Designing a nanobody against DWA2

The starting design is a 115-residue nanobody that settles into no reliable position on its target, the WD repeat-containing protein DWA2 of Arabidopsis thaliana. The structures and binding effects described here, however plausible, are computed and not measured.

Target sequence: MQGGSSGIGYGLKYQARCISDVKADRDHTSFLTGTLSLKEENEVHLLRLSSGGSELLCEGLFSHPNEIWDLASSPFDQRIFSTVFSTGDSYGAAIWQIPEPYGQSNSSTLECVASLDAHVGKINCVLWCPSGNSDKLISMDEQNLVFWSLDSSKKSAEVLSKESAGMRHSLSGGAWNPHDVNSVAATSESSIQFWDLRTMKKNNSIERAHVRNVDYNLKREHILVSADDESGIHLWDLRKTKFPVQELPGHTHWTWAVRCNPEYEELILSVGTDSAVNLWFASASSEHKTSESPVEASRQRVNPLLNSYTDYEDSVYGLAWSSREPWIFASLSYDGRVVIESVKPFLPRR

Starting nanobody: QLQLVESGGGLVQAGGSLRLSCTASGRTYEMGWFRQGPGKEREFVASISGSGGSTYYADSVKGRFTISRDNAKNTLYLQMNSLKSEDTAVYYCAAEGWSYGYDSWGKGTRVTVSS

In silico complex, binder last:
């Protein structure tokens, strides 16, 4: 009954759309989440999974001036994170610092490290460089990418370069390639675009309408996963992008987000507006399989859906694996409910 | 592009009721109603999740207004009961389109509440 599942809930008192793993927290499994109250009462919550894994503790509660539509923790500094937020008729983005002492329950004021103000259009996302000791960021509006260098000690962000994606390629988000820090995938209404940050040019694309979200596999250097509104979930080998190497059914309504597991390369989570979180087993080796053990082959031929988590009362928008404990994930539904689950029962035998 | 068309506005006496409708030309995620009174800034009235499972209201309308949606018809509704003179405004339908946030708006429908 209580075996490998945590099933731990935490309630925000307002609507919410975003949650992020605090990758830089090496001491605890922690998450940052923010509210989307349509009044000026928004909050950022720093959540820590208790040492016994039995509850989520609020370790920080911070005011945020505006509705938070997206949030991302710095992969290198547990005190630094970005928000995308409303500014009346448009959307802005800023970088914030959690005040000392980190991890003690308080309601201190966040310090604004920088505003990302090189955009004319509505900012849709902020991506952090995933490797090196880099303080580099990408921000996107519907038409432009801006590449930034952040200096948190001087509380400044400088534009390194800025480039237009073109009027026909309304950008909506993306992911930074963890295997090539010079490469970023950007999603648009009609394609997934691959940008070279050294030249600020698109050097490849996958023609696919309404791709909502992409994520890179951390273990399989050439594998990208995409979620779209109509055709579910697709796995792409970036060396040969004409056709996907695998398709997964996704959700019974829109698939909102997809996340590759940071350690178990076959595991993918997805969330959707059907109020579900789905755990998938995706094996690219089945396309190139010439021989495999009967046990491995049998497991790969069974239904790729390992589990479906359906105890939600609203659309699920937020999704984050824990990098520290890669069998743990957090989900966030629009009603402000954060749920922690363990996928230990479904881990591949090694 | 997503198009939103409101209807159902009009003149009503205080204490009366009106039902607003908003038809979308395609699929939507979150939807809401906003309003702008004479000489005032646009303010939030009510919102509803993409599935229809959660509803949210401004304090000034809570208990009097009910938001709902019919996803098969791509239609959003606002049932307004116990109307007050301060409810007089142009009411706008808004929806989350491809981009984050409410980036699609109707042209509005006028509601006038007379005493």
């Amino acid at each position: 009954m209580q075996g490998g599942s945590s099933g731990i809930g935490y309630g925000l008192k307002y609507q919410a759309r975003c949650i992020s793993d605090v990758k830089a927290d090496r001491d605890h499994t922690s998450f940052l989440t923010g509210t989307l109250s349509l009044k000026e009462e928004n909050e950022v919550h720093l959540l820590r999974l208790s040492s016994g894994g039995s509850e989520l503790l609020c370790e920080g509660l911070f005011s945020h001036p505006n509705e938070i539509w997206d949030l991302a923790s710095s992969p290198f500094d547990q005190r630094i994170f970005s928000t995308v937020f409303s500014t009346g008729d448009s959307y802005g983005a800023a970088i914030w610092q959690i005040p000392e002492p980190y991890g003690q329950s308080n309601s201190s004021t966040l310090e604004c490290v920088a505003s990302l103000d090189a955009h004319v259009g509505k900012i849709n996302c902020v991506l952090w460089c995933p490797s090196g000791n880099s303080d580099k960021l990408i921000s996107m509006d519907e038409q432009n990418l801006v590449f930034w260098s952040l200096d948190s000690s001087k509380k400044s962000a400088e534009v390194l370069s800025k480039e237009s994606a073109g009027m026909r390629h309304s950008l909506s988000g993306g992911a930074w390639n963890p295997h090539d820090v010079n490469s970023v995938a950007a999603t648009s209404e009609s394609s997934i675009q691959f940008w070279d940050l050294r030249t600020m040019k698109k050097n490849n694309s996958i023609e696919r309408a309404h791709v909502r979200n992409v994520d890179y596999n951390l273990k399989r250097e050439h594998i990208l996963v995409s979620a779209d509104d109509e055709s579910g979930i697709h796995l792409w080998d970036l060396r040969k992008t004409k056709f996907p190497v695998q398709e997964l059914p996704g959700h019974t309504h829109w698939t909102w987000a997809v996340r590759c597991n940071p350690e178990y390369e076959e595991l993918i989570l997805s969330v959707g507006t059907d109020s579900a979180v789905n755990l998938w087993f995706a094996s690219a080796s089945s396309e190139h399989k010439t021989s495999e053990s009967p046990v491995e082959a049998s497991r790969q031929r069974v239904n790729p859906l390992l589990n479906s988590y359906t105890d939600y009362e609203d659309s699920v928008y937020g999704l984050a694996w824990s990098s520290r404990e890669p069998w743990i994930f957090a989900s966030l539904s629009y009603d402000g409910r954060v749920v922690i689950e363990s996928v230990k029962p479904f881990l591949p035998r090694r | 592009q997503l198009q939103l068309v409101e209807s159902g506005g009009g003149l009503v006496q205080a204490g009366g009721s009106l039902r607003l409708s908003c038809t979308a030309s395609g699929r939507t995620y979150e939807m809401g109603w906003f309003r702008q009174g004479p000489g005032k800034e646009r303010e939030f009235v009510a919102s509803i999740s993409g599935s229809g499972g959660s509803t949210y209201y401004a304090d000034s309308v809570k208990g009097r207004f009910t938001i709902s949606r019919d996803n098969a018809k791509n239609t959003l509704y606002l049932q307004m009961n116990s109307l007050k003179s301060e409810d007089t405004a142009v009411y706008y339908c808004a929806a989350e389109g491809w981009s984050y946030g409410y980036d699609s708006w109707g042209k509005g429908t006028r509601v006038t509440v007379s005493s």

Residues are numbered sequentially along each chain, not by an antibody scheme, and all substitutions are in the binder.

The first mutant is S54T+Y102L; without a settled pose, neither original residue has assignable contacts. Predicted affinity improves, and this becomes the current lead. Thr54 hydrogen-bonds to target Asp314 through both backbone and side chain. Leu102 rests against target Leu38 and Trp69, and its backbone bonds to target Tyr91. A polar anchor and a hydrophobic patch may together fix the pose.

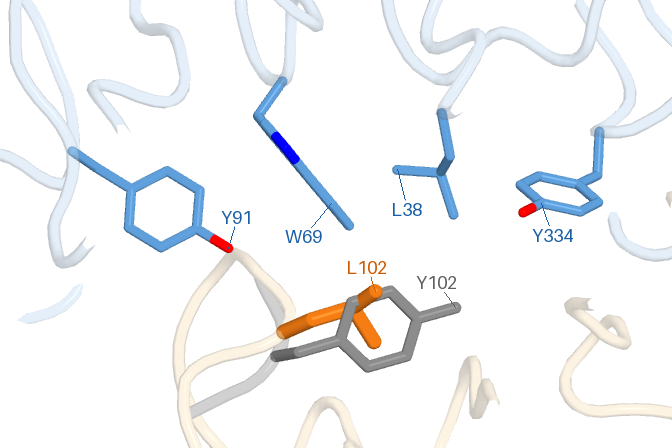
Y102L, with the old side chain gray, the new one orange, and target Leu38, Trp69, Tyr91 and Tyr334 blue. These views use one predicted model apiece and draw its polar contacts as dashes; a bond that most other predictions lack is treated as absent in the text.

Next comes E30D+G50P+T54S. On the target, Glu30 forms a salt bridge with Arg17, bonds to Tyr317 and touches Tyr334; Gly50 has no lasting partner, and Thr54 holds Asp314. The predicted call is reduced binding, so the lead stands. Asp30 keeps those partners, Pro50 meets target Trp254, Thr273 and Tyr317, and Ser54 bonds to target Glu313 and Asp314. Binder Leu102 loses its hydrophobic contacts, which may outweigh the gains.

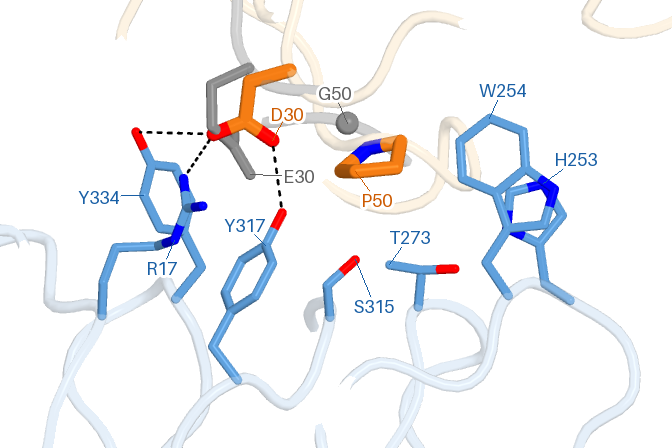
E30D+G50P with target Arg17, Trp254, Thr273, Tyr317 and Tyr334.

G50P alone replaces the same unengaged glycine. This variant is predicted to be a far stronger binder and becomes the lead. Pro50 lies against target Trp254 and Thr273, and binder Arg27 gains a salt bridge to target Glu230, although Glu30 loses its own. Proline probably supplies a nonpolar surface while stiffening the loop. The previous setback therefore points to E30D, T54S or their combination.

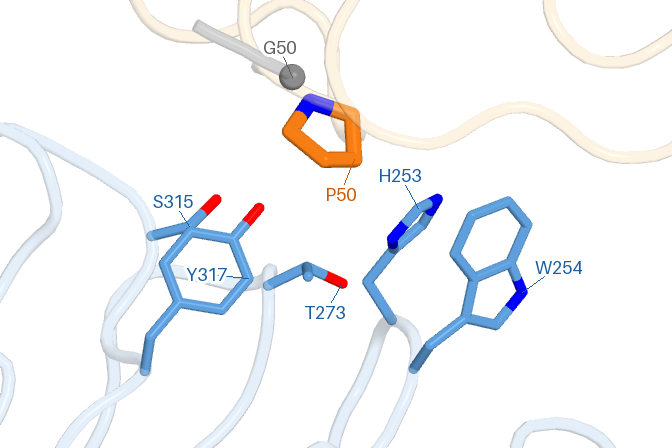
G50P with target His253, Trp254, Thr273 and Tyr317.

Y29F+Y100I changes two tyrosines. Tyr29 bonds to target Arg212 and Asp229 and leans on Trp254 and Trp256. Tyr100 sits among target Trp69, Val84, Lys122 and Asn124, bonding to the Ile123 backbone. Modelled affinity falls sharply, and the mutant is dropped. Phe29 still meets the tryptophans but lacks the hydrogen bonds, Ile100 fills less of its site, and binder Arg27 loses both salt bridges. One or both hydroxyls may matter, as may the ring at 100.

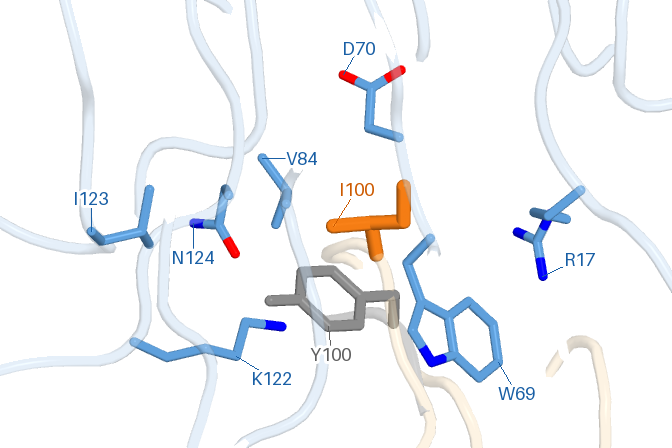
Y100I with target Trp69, Val84, Lys122, Ile123 and Asn124.

In G32A+T54S+S104Y, only Thr54 starts in steady contact, touching target Asp314 and bonding to the Glu313 backbone. The prediction is weaker binding, leaving the lead unchanged. Ser54 keeps both contacts, while Ala32 and Tyr104 make none. Binder Arg27 and Tyr29 lose packing against target Asp229, suggesting an indirect effect.

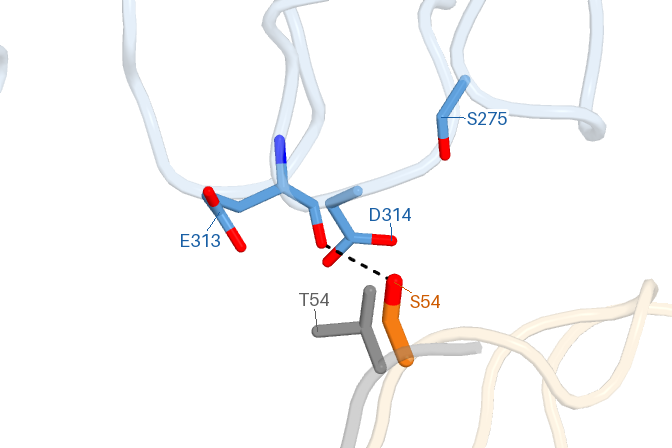
T54S with target Ser275, Glu313 and Asp314.

T54S+A95R changes that threonine along with an alanine that has no regular target contact. The variant is a far weaker binder in the model and is discarded. Ser54 adds a bond to target Asp314 and Arg95 finds no partner, so the contacts do not explain the loss. A long, charged side chain at the base of the third binding loop might disturb its shape.

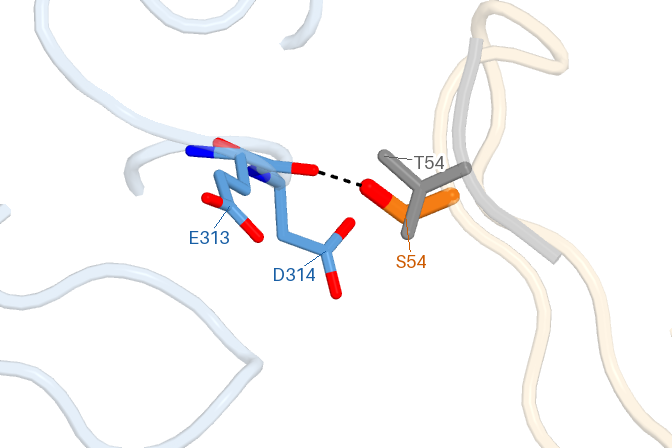
T54S with target Glu313 and Asp314.

S47A+T54S pairs the same substitution with one at Ser47, which does not engage the target. Predicted affinity improves slightly, and both are carried forward. Ala47 makes no contact and Ser54 does what threonine did, so the small gain has no evident source at the interface. Threonine's methyl group appears dispensable.

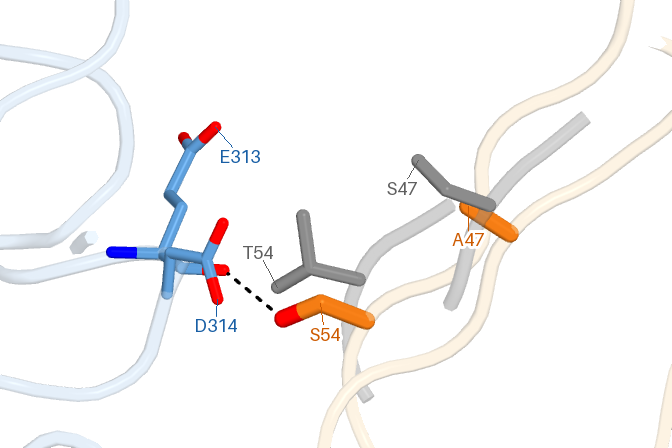
S47A+T54S with target Glu313 and Asp314.

In S49N+S104Y, the old Ser49 only grazes target Asp314 and Ser315, and Ser104 has no partner. The computed call is reduced binding, and the lead stays. Asn49 bonds to target Ser315, but binder Tyr100 loses packing with target Val84 and Lys122 and its bond to Ile123. That loosening may cost more than the new bond returns.

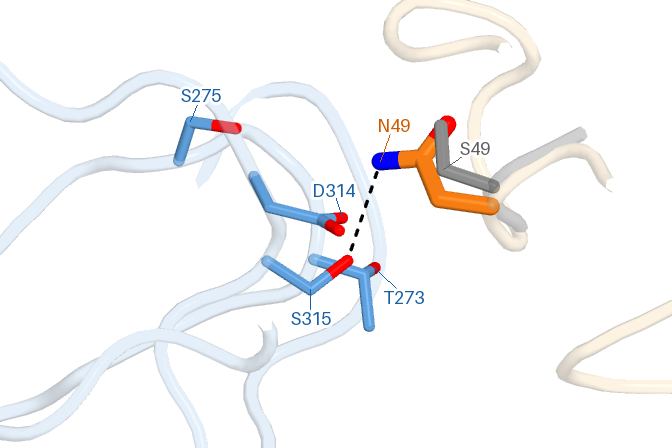
S49N with target Thr273, Ser275, Asp314 and Ser315.

T28S+A47S+S104Y alters Thr28, which brushes target Trp254, and two residues without steady contacts. The variant is predicted to bind about as well as the current lead and is not adopted. Ser28 is just as peripheral, and the other two remain unengaged, which fits the lack of effect.

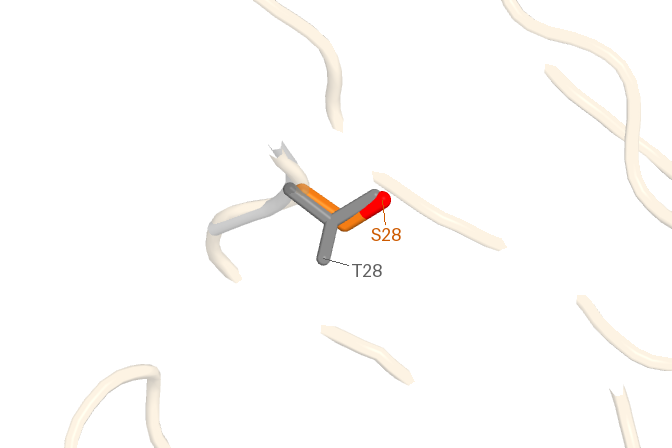
T28S, with no target residue near enough to draw.

A47S+S99T combines the reversion at 47 with a change to Ser99, which bonds to target Asn124. Expected affinity is essentially unchanged, so the lead is retained. Thr99 instead touches and bonds to target Glu142, apparently an even trade of polar partners.

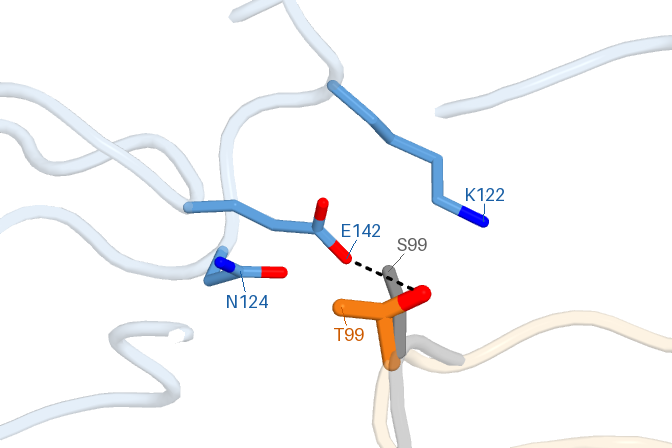
S99T with target Lys122, Asn124 and Glu142.

Y29E+Y100F returns to Tyr29, bonded to target Arg212 and Asp229, and Tyr100, bonded to the backbone of target Ile123. The predicted call is a large loss of binding, and neither substitution is kept. The pose shifts: Glu29 bonds to target His253, Ser315 and Tyr317, and binder Arg27 loses its salt bridges. Phe100 stays against target Trp69 but lacks the Ile123 bond. A carboxylate probably fits poorly beside target Asp229, though the missing hydroxyl at 100 may also contribute.

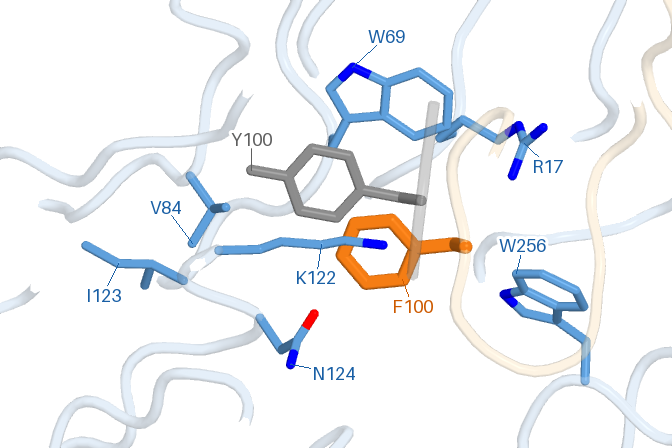
Y100F with target Trp69, Lys122, Ile123, Asn124 and Trp256.

S49N alone replaces the serine that skims target Asp314 and Ser315. This variant is predicted to bind slightly more strongly and becomes the lead. Asn49 hydrogen-bonds to both, presumably because its amide reaches farther than a hydroxyl. The comparison implicates S104Y in the earlier S49N+S104Y result.

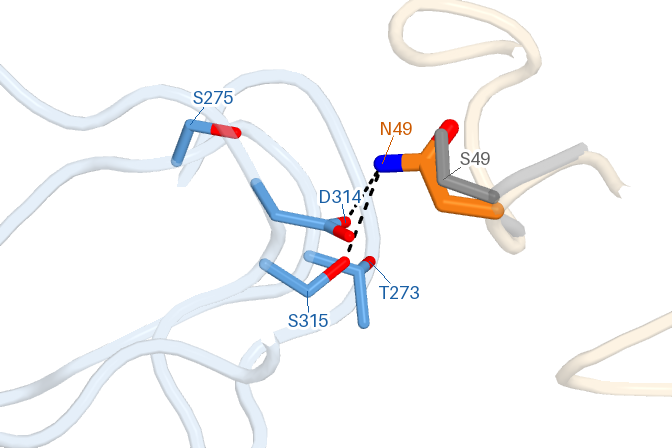
S49N with target Thr273, Ser275, Asp314 and Ser315.

In A47S+S54N+S104Y, only Ser54 begins at the interface, against target Asp314 and the Glu313 backbone. Computed affinity is reduced, and the lead holds. Asn54 adds a bond to target Ser275, but binder Asn49 loses its bond to Asp314. Two amides may compete for this small patch, though the other substitutions could be responsible.

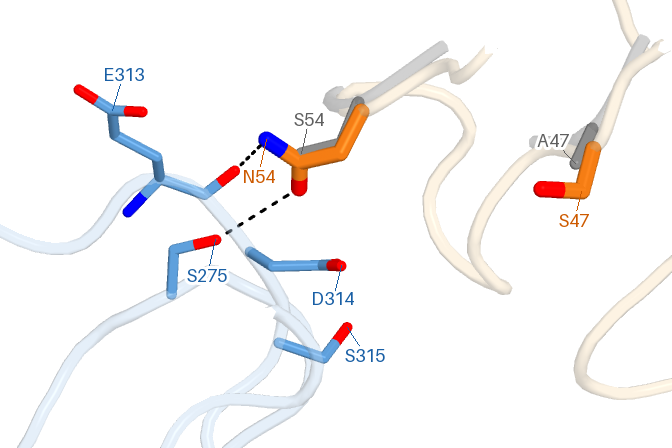
A47S+S54N with target Ser275, Glu313, Asp314 and Ser315.

Y29V+N49M replaces Tyr29, bonded to target Arg212 and Asp229, and Asn49, bonded to target Asp314 and Ser315. The prediction is reduced binding, and the mutant is set aside. Val29 still touches target Trp254 and Trp256, and Met49 reaches target Tyr334, but those hydrogen bonds disappear. Nonpolar packing seems a poor replacement near these charged residues.

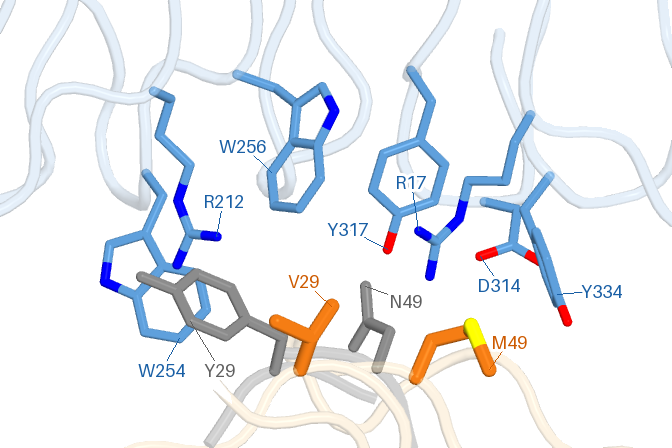
Y29V+N49M with target Arg212, Trp254, Trp256, Asp314 and Tyr334.

A47S+G52S+S104Y changes three residues that lack persistent target contacts. The variant is a weaker binder than the current lead in the model and is not kept. Ser52 bonds to target Asp314, while binder Arg27 loses target Trp254 and binder Glu30 loses its bond to target Tyr317. The loop may need glycine's flexibility, or the accompanying substitutions may carry the cost.

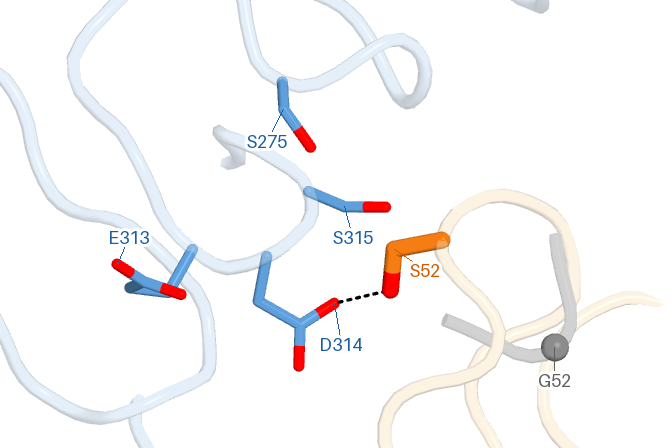
G52S, with the old binder laid onto the new pose, beside target Ser275, Glu313, Asp314 and Ser315.

The best design overall is S47A+S49N+G50P+Y102L, with position 54 back to its original serine. It has a confidently modelled interface and is predicted to bind far better than the start.

Final nanobody: QLQLVESGGGLVQAGGSLRLSCTASGRTYEMGWFRQGPGKEREFVAAINPSGGSTYYADSVKGRFTISRDNAKNTLYLQMNSLKSEDTAVYYCAAEGWSYGLDSWGKGTRVTVSS

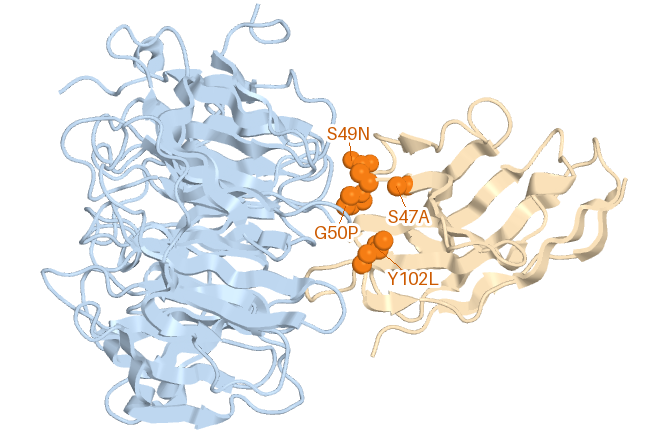
The whole final complex, with the target pale blue, the binder pale orange, and side chains that differ from the start as orange spheres.

The predictions favor a binder with aromatic anchors that also make hydrogen bonds. Tyr29 lies on target Trp254 and Trp256 while bonding to Arg212 and Asp229. Tyr100 fills the target site around Trp69 and Lys122, and Trp98, never varied, spreads across the target surface around Ser172, Glu189 and Arg212. Salt bridges flank these anchors, from binder Arg27 to target Asp229 and Glu230, binder Glu96 to target Arg17, and binder Asp103 to target Lys122.

Proline at 50, against target Trp254 and Thr273, gives the clearest single predicted gain. The target loop around Asp314 favors compact polar partners: asparagine at 49 and serine or threonine at 54. Leu102 and Ala47 each arrive in a favorable pair, but neither is tested alone or holds a steady contact in the final model.

The predictions disfavor mutants that replace Tyr29 or Tyr100 or put arginine at 95, although each of these changes comes with others. Tyrosine at 104 never accompanies a gain. An extra hydrogen bond at the edge of the interface is not expected to help when established contacts loosen in exchange.